The target was the phenylalanine--tRNA ligase beta subunit from Salmonella enterica I, possibly a single domain of it.

Target sequence: MVVRWCLNWNGISSQTVSCRRRGEISRFPANRRDIAVVVAENVPAADILSECKKVGVNQVVGVNLFDVYRGKGVAEGYKSLAISLILQDTNRTLEEEEIAATVAKCVEALKERFQASLRD

Starting minibinder sequence: DRYERIFRRFFRRLRRLLRERFGIPLEGFRAFARSMFDRAADDGDFERTRNLGRARFRVALDNTPGADLSPEAREEIFETMMETLREYARELLQ

Predicted starting complex, target first:
Amino acid sequence: MVVRWCLNWNGISSQTVSCRRRGEISRFPANRRDIAVVVAENVPAADILSECKKVGVNQVVGVNLFDVYRGKGVAEGYKSLAISLILQDTNRTLEEEEIAATVAKCVEALKERFQASLRD
Amino acid sequence: DRYERIFRRFFRRLRRLLRERFGIPLEGFRAFARSMFDRAADDGDFERTRNLGRARFRVALDNTPGADLSPEAREEIFETMMETLREYARELLQ
């Protein structure tokens, strides 16, 4: 309910700043990280997804491709893949440093194996 | 170069807005932001881009563990992202 959401942070802490609702909105998912990488057209997207899953085997529980782009900003013969990584450990909450390290490992593996380049 | 320069400004602005207004990091939506920026630049039809973005935003949230944001919060975040995108897409078309 719209009113309930808006009132939540006003009633709880008085960050009442003109009652901005900042601190009361839940943190966006801590265990989702997505990347956009550019690879040659002949590299199968499935191989990219498999590499991320393999490198993150104990922490990356999902790898989803949600866009393939070949337009402005991407050189001819290349494609941009927008990929979501879902990270989870069944026994504990992952710390931000661990998540970042795992994502970095995936990116480095893609760079080494497929000559991928990261888009910012 | 101009394309990427505008994208970098868009991305920095969006990161700041999401952090300041909602306390959330853009890192969970970096590729979503890139995808929408690319589509806005290609299409020239912002309403079509917005419609695509809404569907993709919903899928992104549905696939993310622990993302139990109220419908109102989801809408507010999505609209902030789209308003920001519109500003920078307009610059691309100049």

All structures and effects on binding described here were computed predictions, and none was measured.

F29R/A31P changed a binder loop and the adjoining helix 2. Phe29 only grazed the target's Asp34, while Ala31 hydrogen-bonded to Asp34 through its backbone and packed against target Asp34, Ile35, Phe66 and Ala82. The predicted call was reduced binding relative to the starting design, which remained the baseline. The mutant could not be placed reliably on the target. Proline lacks an amide hydrogen and may have disrupted the backbone pairing, although Arg29 could also have contributed.

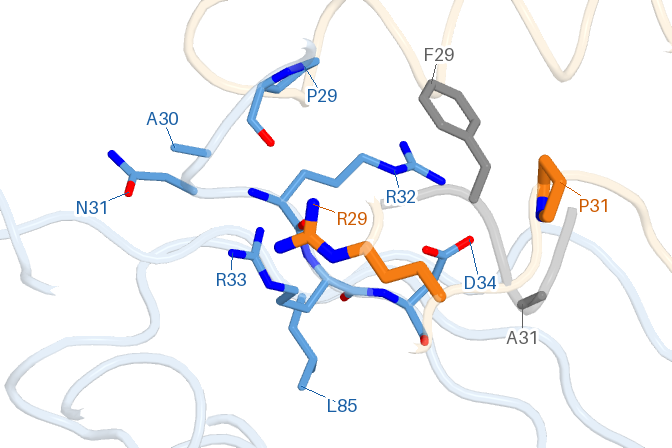
A31P and F29R are laid onto the baseline pose near target Arg32 and Asp34, with old side chains gray, new ones orange and target residues blue. These views use one predicted model apiece and draw its polar contacts as dashes; the discussion ignores those that don't recur across predictions.

In F7W/D38E, the binder's Phe7 (helix 1) had rested on target Asp120, and its Asp38 (helix 2) had packed on target Tyr69 and formed a salt bridge with Arg119. Engagement with the target likely faded, and the baseline was kept. No dependable pose emerged. Both mutations preserved chemical character while adding size, so one or both sites may have had little spare room.

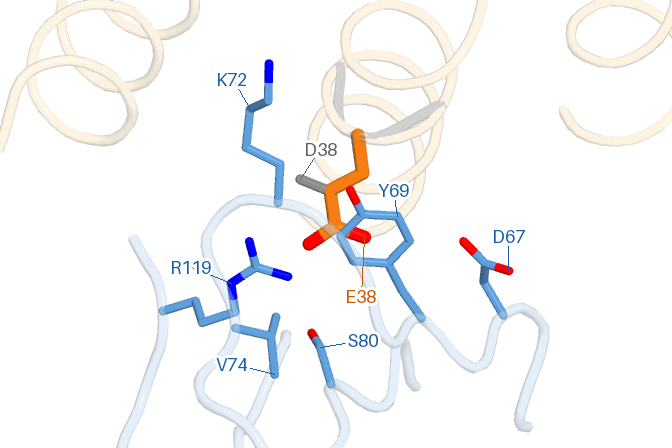
D38E is overlaid on the baseline pose beside target Tyr69 and Arg119.

A31D/R56Y replaced the binder's closely packed Ala31 and its helix 3 residue Arg56, which lay against target Asp67 in a salt bridge. With these introduced, modelled binding declined, so neither was retained. The binding mode was uncertain. Aspartate probably suited the partly hydrophobic site beside target Asp34 poorly, and tyrosine could not supply arginine's positive charge.

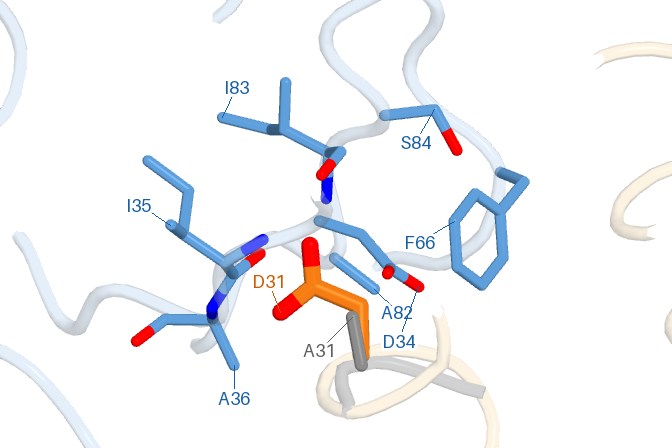
A31D is overlaid on the baseline pose among target Asp34, Ile35, Phe66 and Ala82.

D42Y/N63Y put tyrosines in binder helices 2 and 3. Asp42 had hydrogen-bonded to and packed against target Tyr69, while Asn63 had only brushed target Asn64 and Ile86. This mutant was expected to bind less avidly than the baseline and was dropped. Its placement was unresolved, though a bulky ring at either position might have crowded the target.

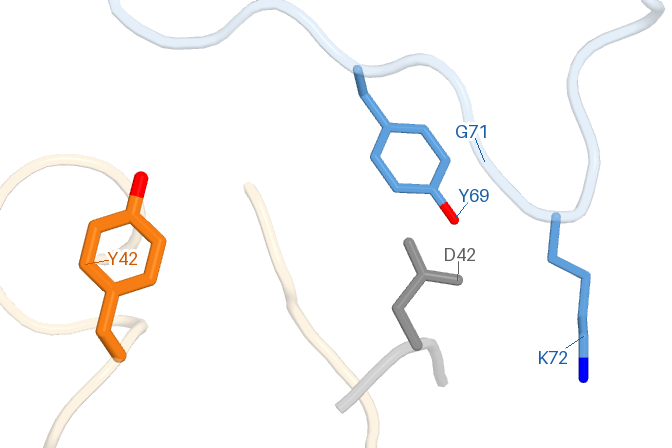
D42Y is shown on the baseline pose with target Tyr69, Gly71 and Lys72.

E20R/R56N altered the binder's Glu20, a helix 1 residue with no lasting target contact, and Arg56, the partner of target Asp67. The prediction was a loss in affinity, leaving the baseline unchanged. No trustworthy complex was obtained. Like tyrosine before it, asparagine at position 56 gave up the salt bridge, a plausible cause that could not be separated from the charge reversal at position 20.

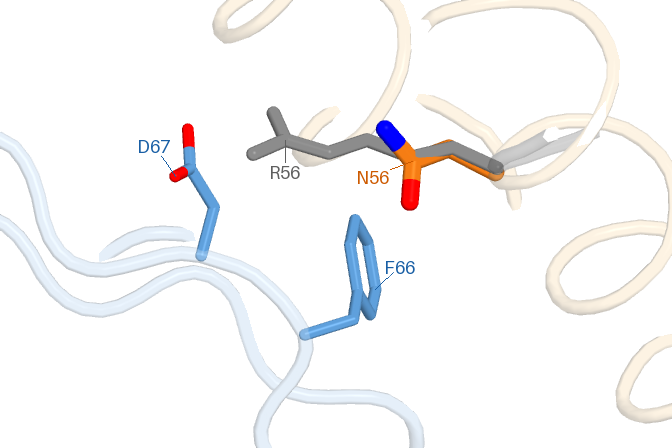
R56N is shown on the baseline pose next to target Phe66 and Asp67.

D62N/N63Q changed neighbors in binder helix 3. Asp62 had no stable contact with the target, and Asn63 lightly touched target Asn64 and Ile86. The predicted call was greatly enhanced binding, and this mutant became the baseline. Gln63 packed against target Asn64, while Asn62 still had no consistent partner. Glutamine's extra methylene may have provided reach without tyrosine's bulk, and removing a negative charge may also have helped, but neither mutation was tested alone.

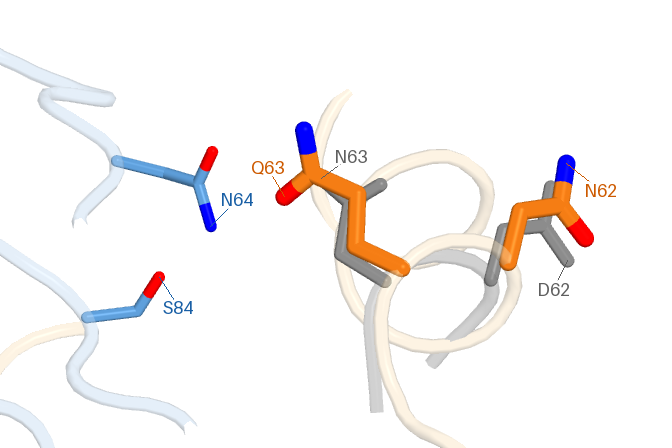
N63Q and D62N are shown with target Asn64 and Ser84.

A41E/D68E mutated the binder's Ala41, which grazed target Lys72 from helix 2, and its loop residue Asp68, which sat near the like charge of target Glu24. Engagement likely weakened, and the baseline stood. Glu41 formed a salt bridge with target Lys72, and Glu68 made no regular contact. The pose shifted, bringing binder Phe22 onto target Ile25 and adding backbone hydrogen bonds to target Ser84 and Asn64, but binder Tyr3 lost its hold on target Lys72 and Gly73. The new contacts apparently did not make up for the rearrangement.

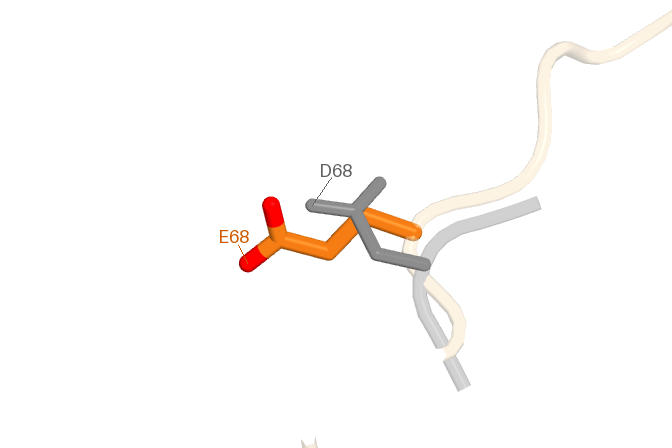
D68E is shown with the old binder laid onto the new pose and no target residue close enough to draw.

F29V/R39Y replaced the binder's Phe29, which by now packed on target Phe28, Pro29 and Arg32, and its helix 2 residue Arg39, which paired with target Asp67 and hydrogen-bonded to the Val68 backbone. Modelled binding declined sharply, and both mutations were discarded. The mutant had no well-defined pose. Losing an aromatic ring in one patch and a salt bridge in another offered two credible explanations.

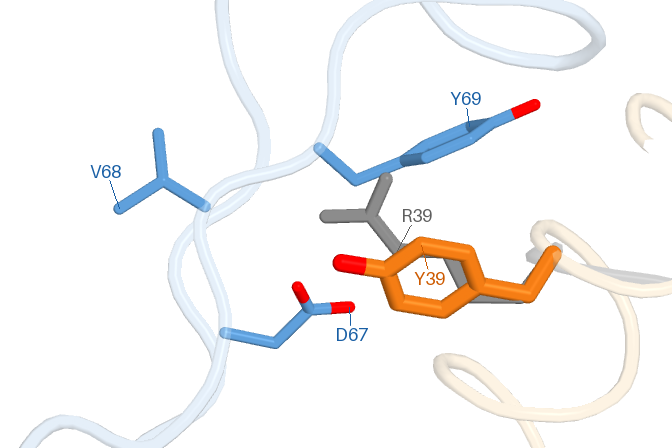
R39Y is overlaid on the baseline pose beside target Asp67, Val68 and Tyr69.

D42E/A73K lengthened the binder's Asp42, the partner of target Tyr69, and replaced Ala73 in helix 4, which had no persistent target contact in the baseline. The mutant was expected to bind far less avidly and was set aside. Glu42 kept the hydrogen bond and packing with Tyr69, and Lys73 found no partner. However, the pose moved, separating binder Tyr3 from the target's Lys72 backbone and Gly73, and binder Phe29 from target Phe28. The longer acid may have held Tyr69 only by displacing the binder, though an effect of Lys73 was not excluded.

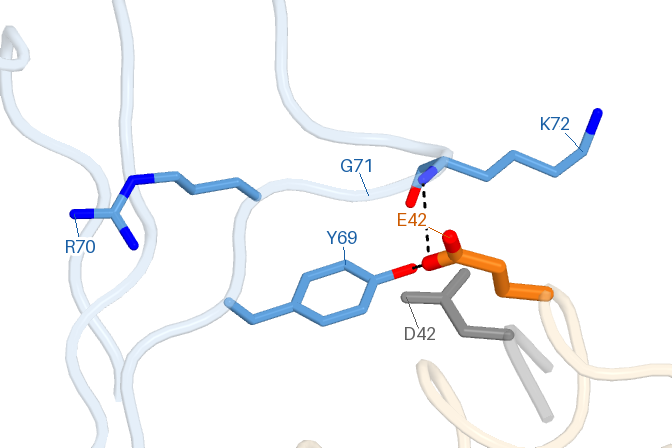
D42E is shown with target Tyr69, Arg70, Gly71 and Lys72.

A60L/D68G changed the binder's Ala60, which just reached target Arg32 from helix 3, and Asp68, the loop acid near target Glu24. The prediction was a gain in affinity, and this became the baseline, carrying D62N/N63Q with it. Leu60 packed against target Arg32 and Phe66, while Gly68 had no sustained contact. Leucine probably filled space between the arginine's aliphatic stem and the aromatic ring, and glycine removed a possible charge repulsion. Their separate contributions were unknown.

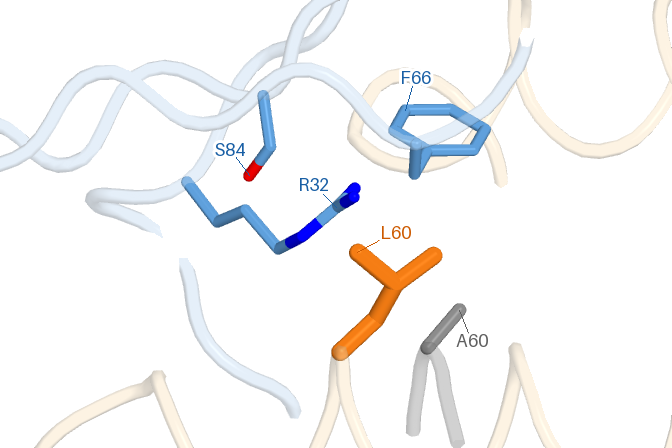
A60L is shown among target Arg32, Phe66 and Ser84.

In F22P/D42S, the binder's Phe22 (helix 1) had only skimmed target Ile25, whereas Asp42 had engaged target Tyr69. The predicted call was strongly reduced binding, so the baseline stayed. No reliable pose was found. Proline could have distorted the helix, and serine may have been too short to replace aspartate against Tyr69.

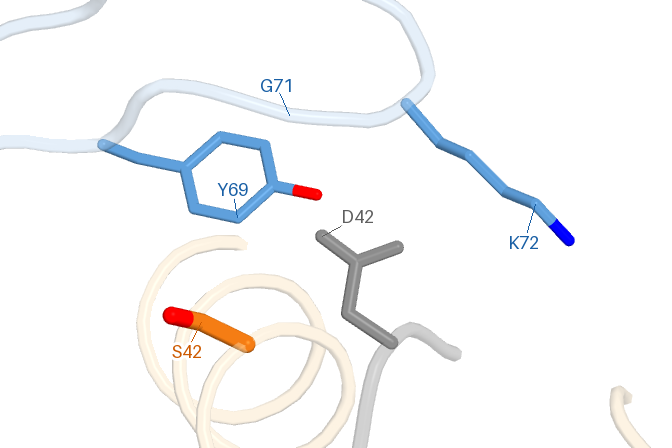
D42S is shown on the baseline pose with target Tyr69, Gly71 and Lys72.

V59R/T64S mutated the binder's Val59, a helix 3 residue without a regular target contact, and its loop residue Thr64, which packed on target Pro29. Engagement likely fell steeply, and the mutant was not kept. Ser64 still packed on Pro29, and Arg59 gained no partner, so the contacts did not explain the drop.

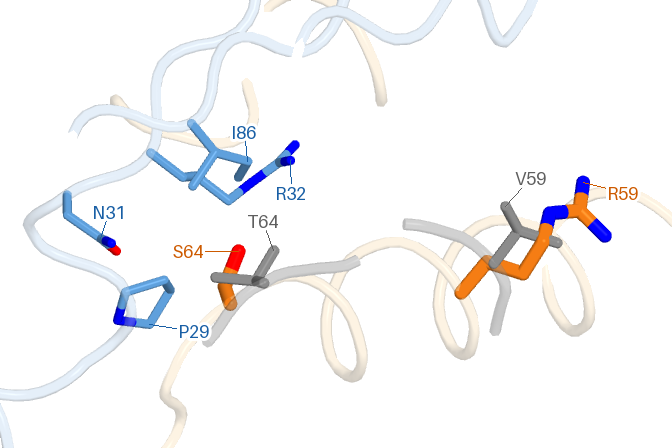
T64S and V59R are shown near target Pro29, Asn31, Arg32 and Ile86.

R8Q/F29V changed the binder's Arg8, in marginal contact with target Asp120 from helix 1, and Phe29, which lay against target Phe28 and Arg32. Modelled binding declined substantially, and the baseline was retained. The complex could not be modelled with confidence. F29V had now accompanied a large predicted loss with different partner mutations, suggesting that valine could not cover the surface that the ring did.

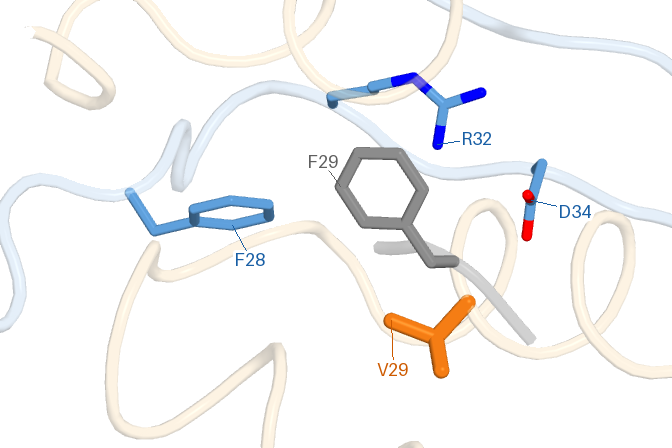
F29V is overlaid on the baseline pose beside target Phe28, Arg32 and Asp34.

F22V/E76W replaced the binder's Phe22, at the edge of target Ile25, and Glu76 in helix 4, which had no enduring target contact. This mutant was expected to bind much less avidly and was dropped. Its pose was uncertain, and the sparse original contacts gave no explanation. A disturbance of the binder's own packing was one possibility.

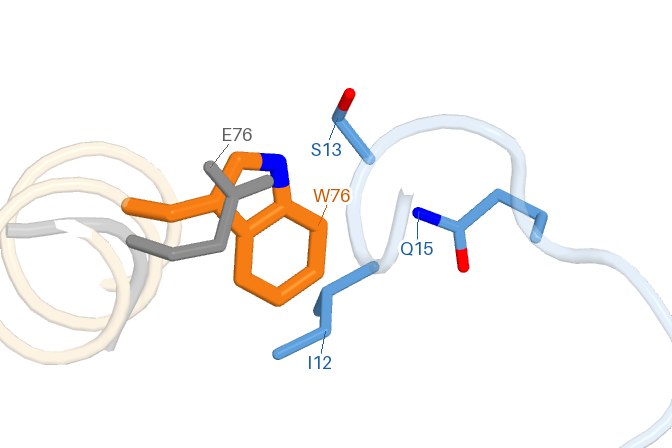
E76W is overlaid on the baseline pose near target Ile12, Ser13 and Gln15.

F29A/T64S shortened two binder loop residues, Phe29 on target Phe28 and Arg32, and Thr64 on target Pro29. The prediction was a large loss in affinity, and the baseline was unchanged. The binder adopted a different pose in which neither Ala29 nor Ser64 held a contact. The original side chains probably helped seat it against this target loop.

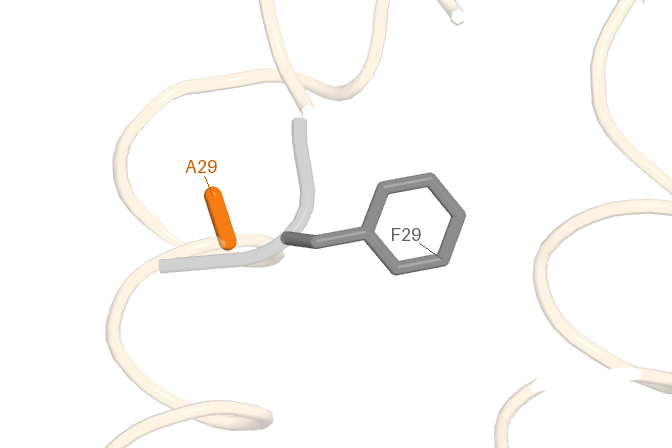
F29A is shown with the old binder laid onto the new pose and no target residue within drawing range.

F22Y/P65R altered the binder's Phe22, which brushed target Ile25, and its loop residue Pro65, which lightly touched target Asn31, Ile86 and Gln88. The predicted call was reduced binding, so neither mutation was carried forward. Tyr22 had no stable contact, and Arg65 packed on target Asn8 in a shifted pose. Binder Arg56 and Gln63 gained packing on target Phe66 and Arg32, respectively, but binder Asp38 approached the like charge of target Asp67. Binder Ile24 and Phe29 also left target Phe28, and Gly28 lost its backbone hydrogen bond to target Arg32. These costs presumably outweighed the gains.

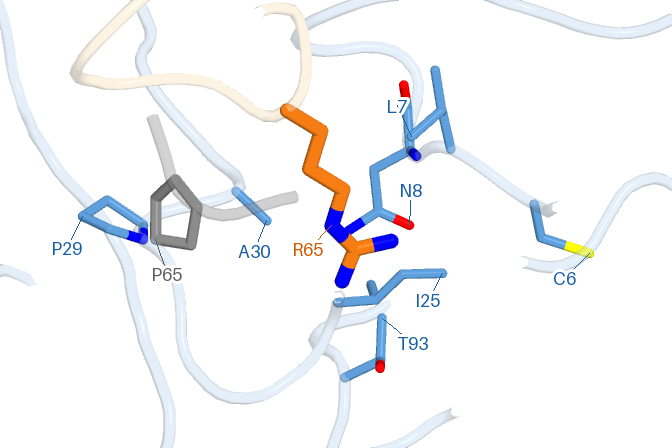
P65R is shown near target Asn8, Ile25 and Pro29, with the old binder laid onto the new pose.

The best design overall carried A60L/D62N/N63Q/D68G. It was predicted to bind far better than the starting design, with a confidently modelled interface.

Final sequence: DRYERIFRRFFRRLRRLLRERFGIPLEGFRAFARSMFDRAADDGDFERTRNLGRARFRVLLNQTPGAGLSPEAREEIFETMMETLREYARELLQ

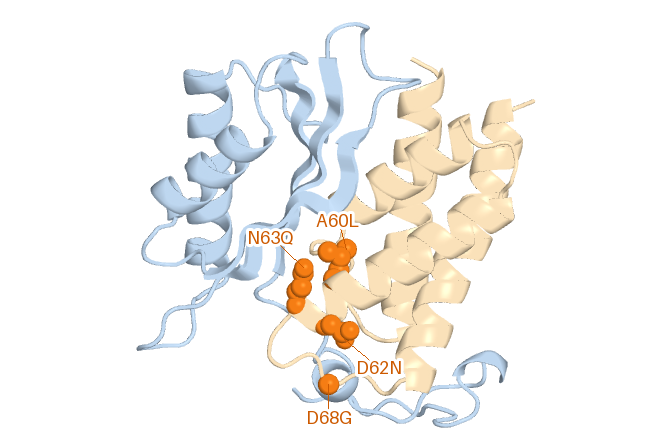
The whole final complex is shown with the target pale blue, the binder pale orange and side chains that differ from the start as orange spheres.

The predictions favored a binder whose residues Gly28 and Arg30 to Phe32 made backbone hydrogen bonds to target Arg32 and Asp34, with a small alanine at position 31. They favored hydrophobic cover for target Phe28 from binder Ile24, Phe29, Phe57, Leu61 and Leu69, for target Pro29 from Thr64 and Ala67, and for target Phe66 from Phe32 and Leu60. On the polar side, target Asp67 was served by binder Ser35, Arg39 and Arg56, and target Tyr69 by the short acids Asp38 and Asp42, with Asp38 also pairing with target Arg119. Neutral residues at binder positions 62 and 68 and glutamine at 63 accompanied the predicted gains.

Although every mutation was tested in a pair, the predictions argued against replacing binder Phe22, Phe29, Ala31 or Asp42, removing the arginines facing target Asp67, trimming Thr64, or adding contacts at the cost of those around target Phe28 and Lys72.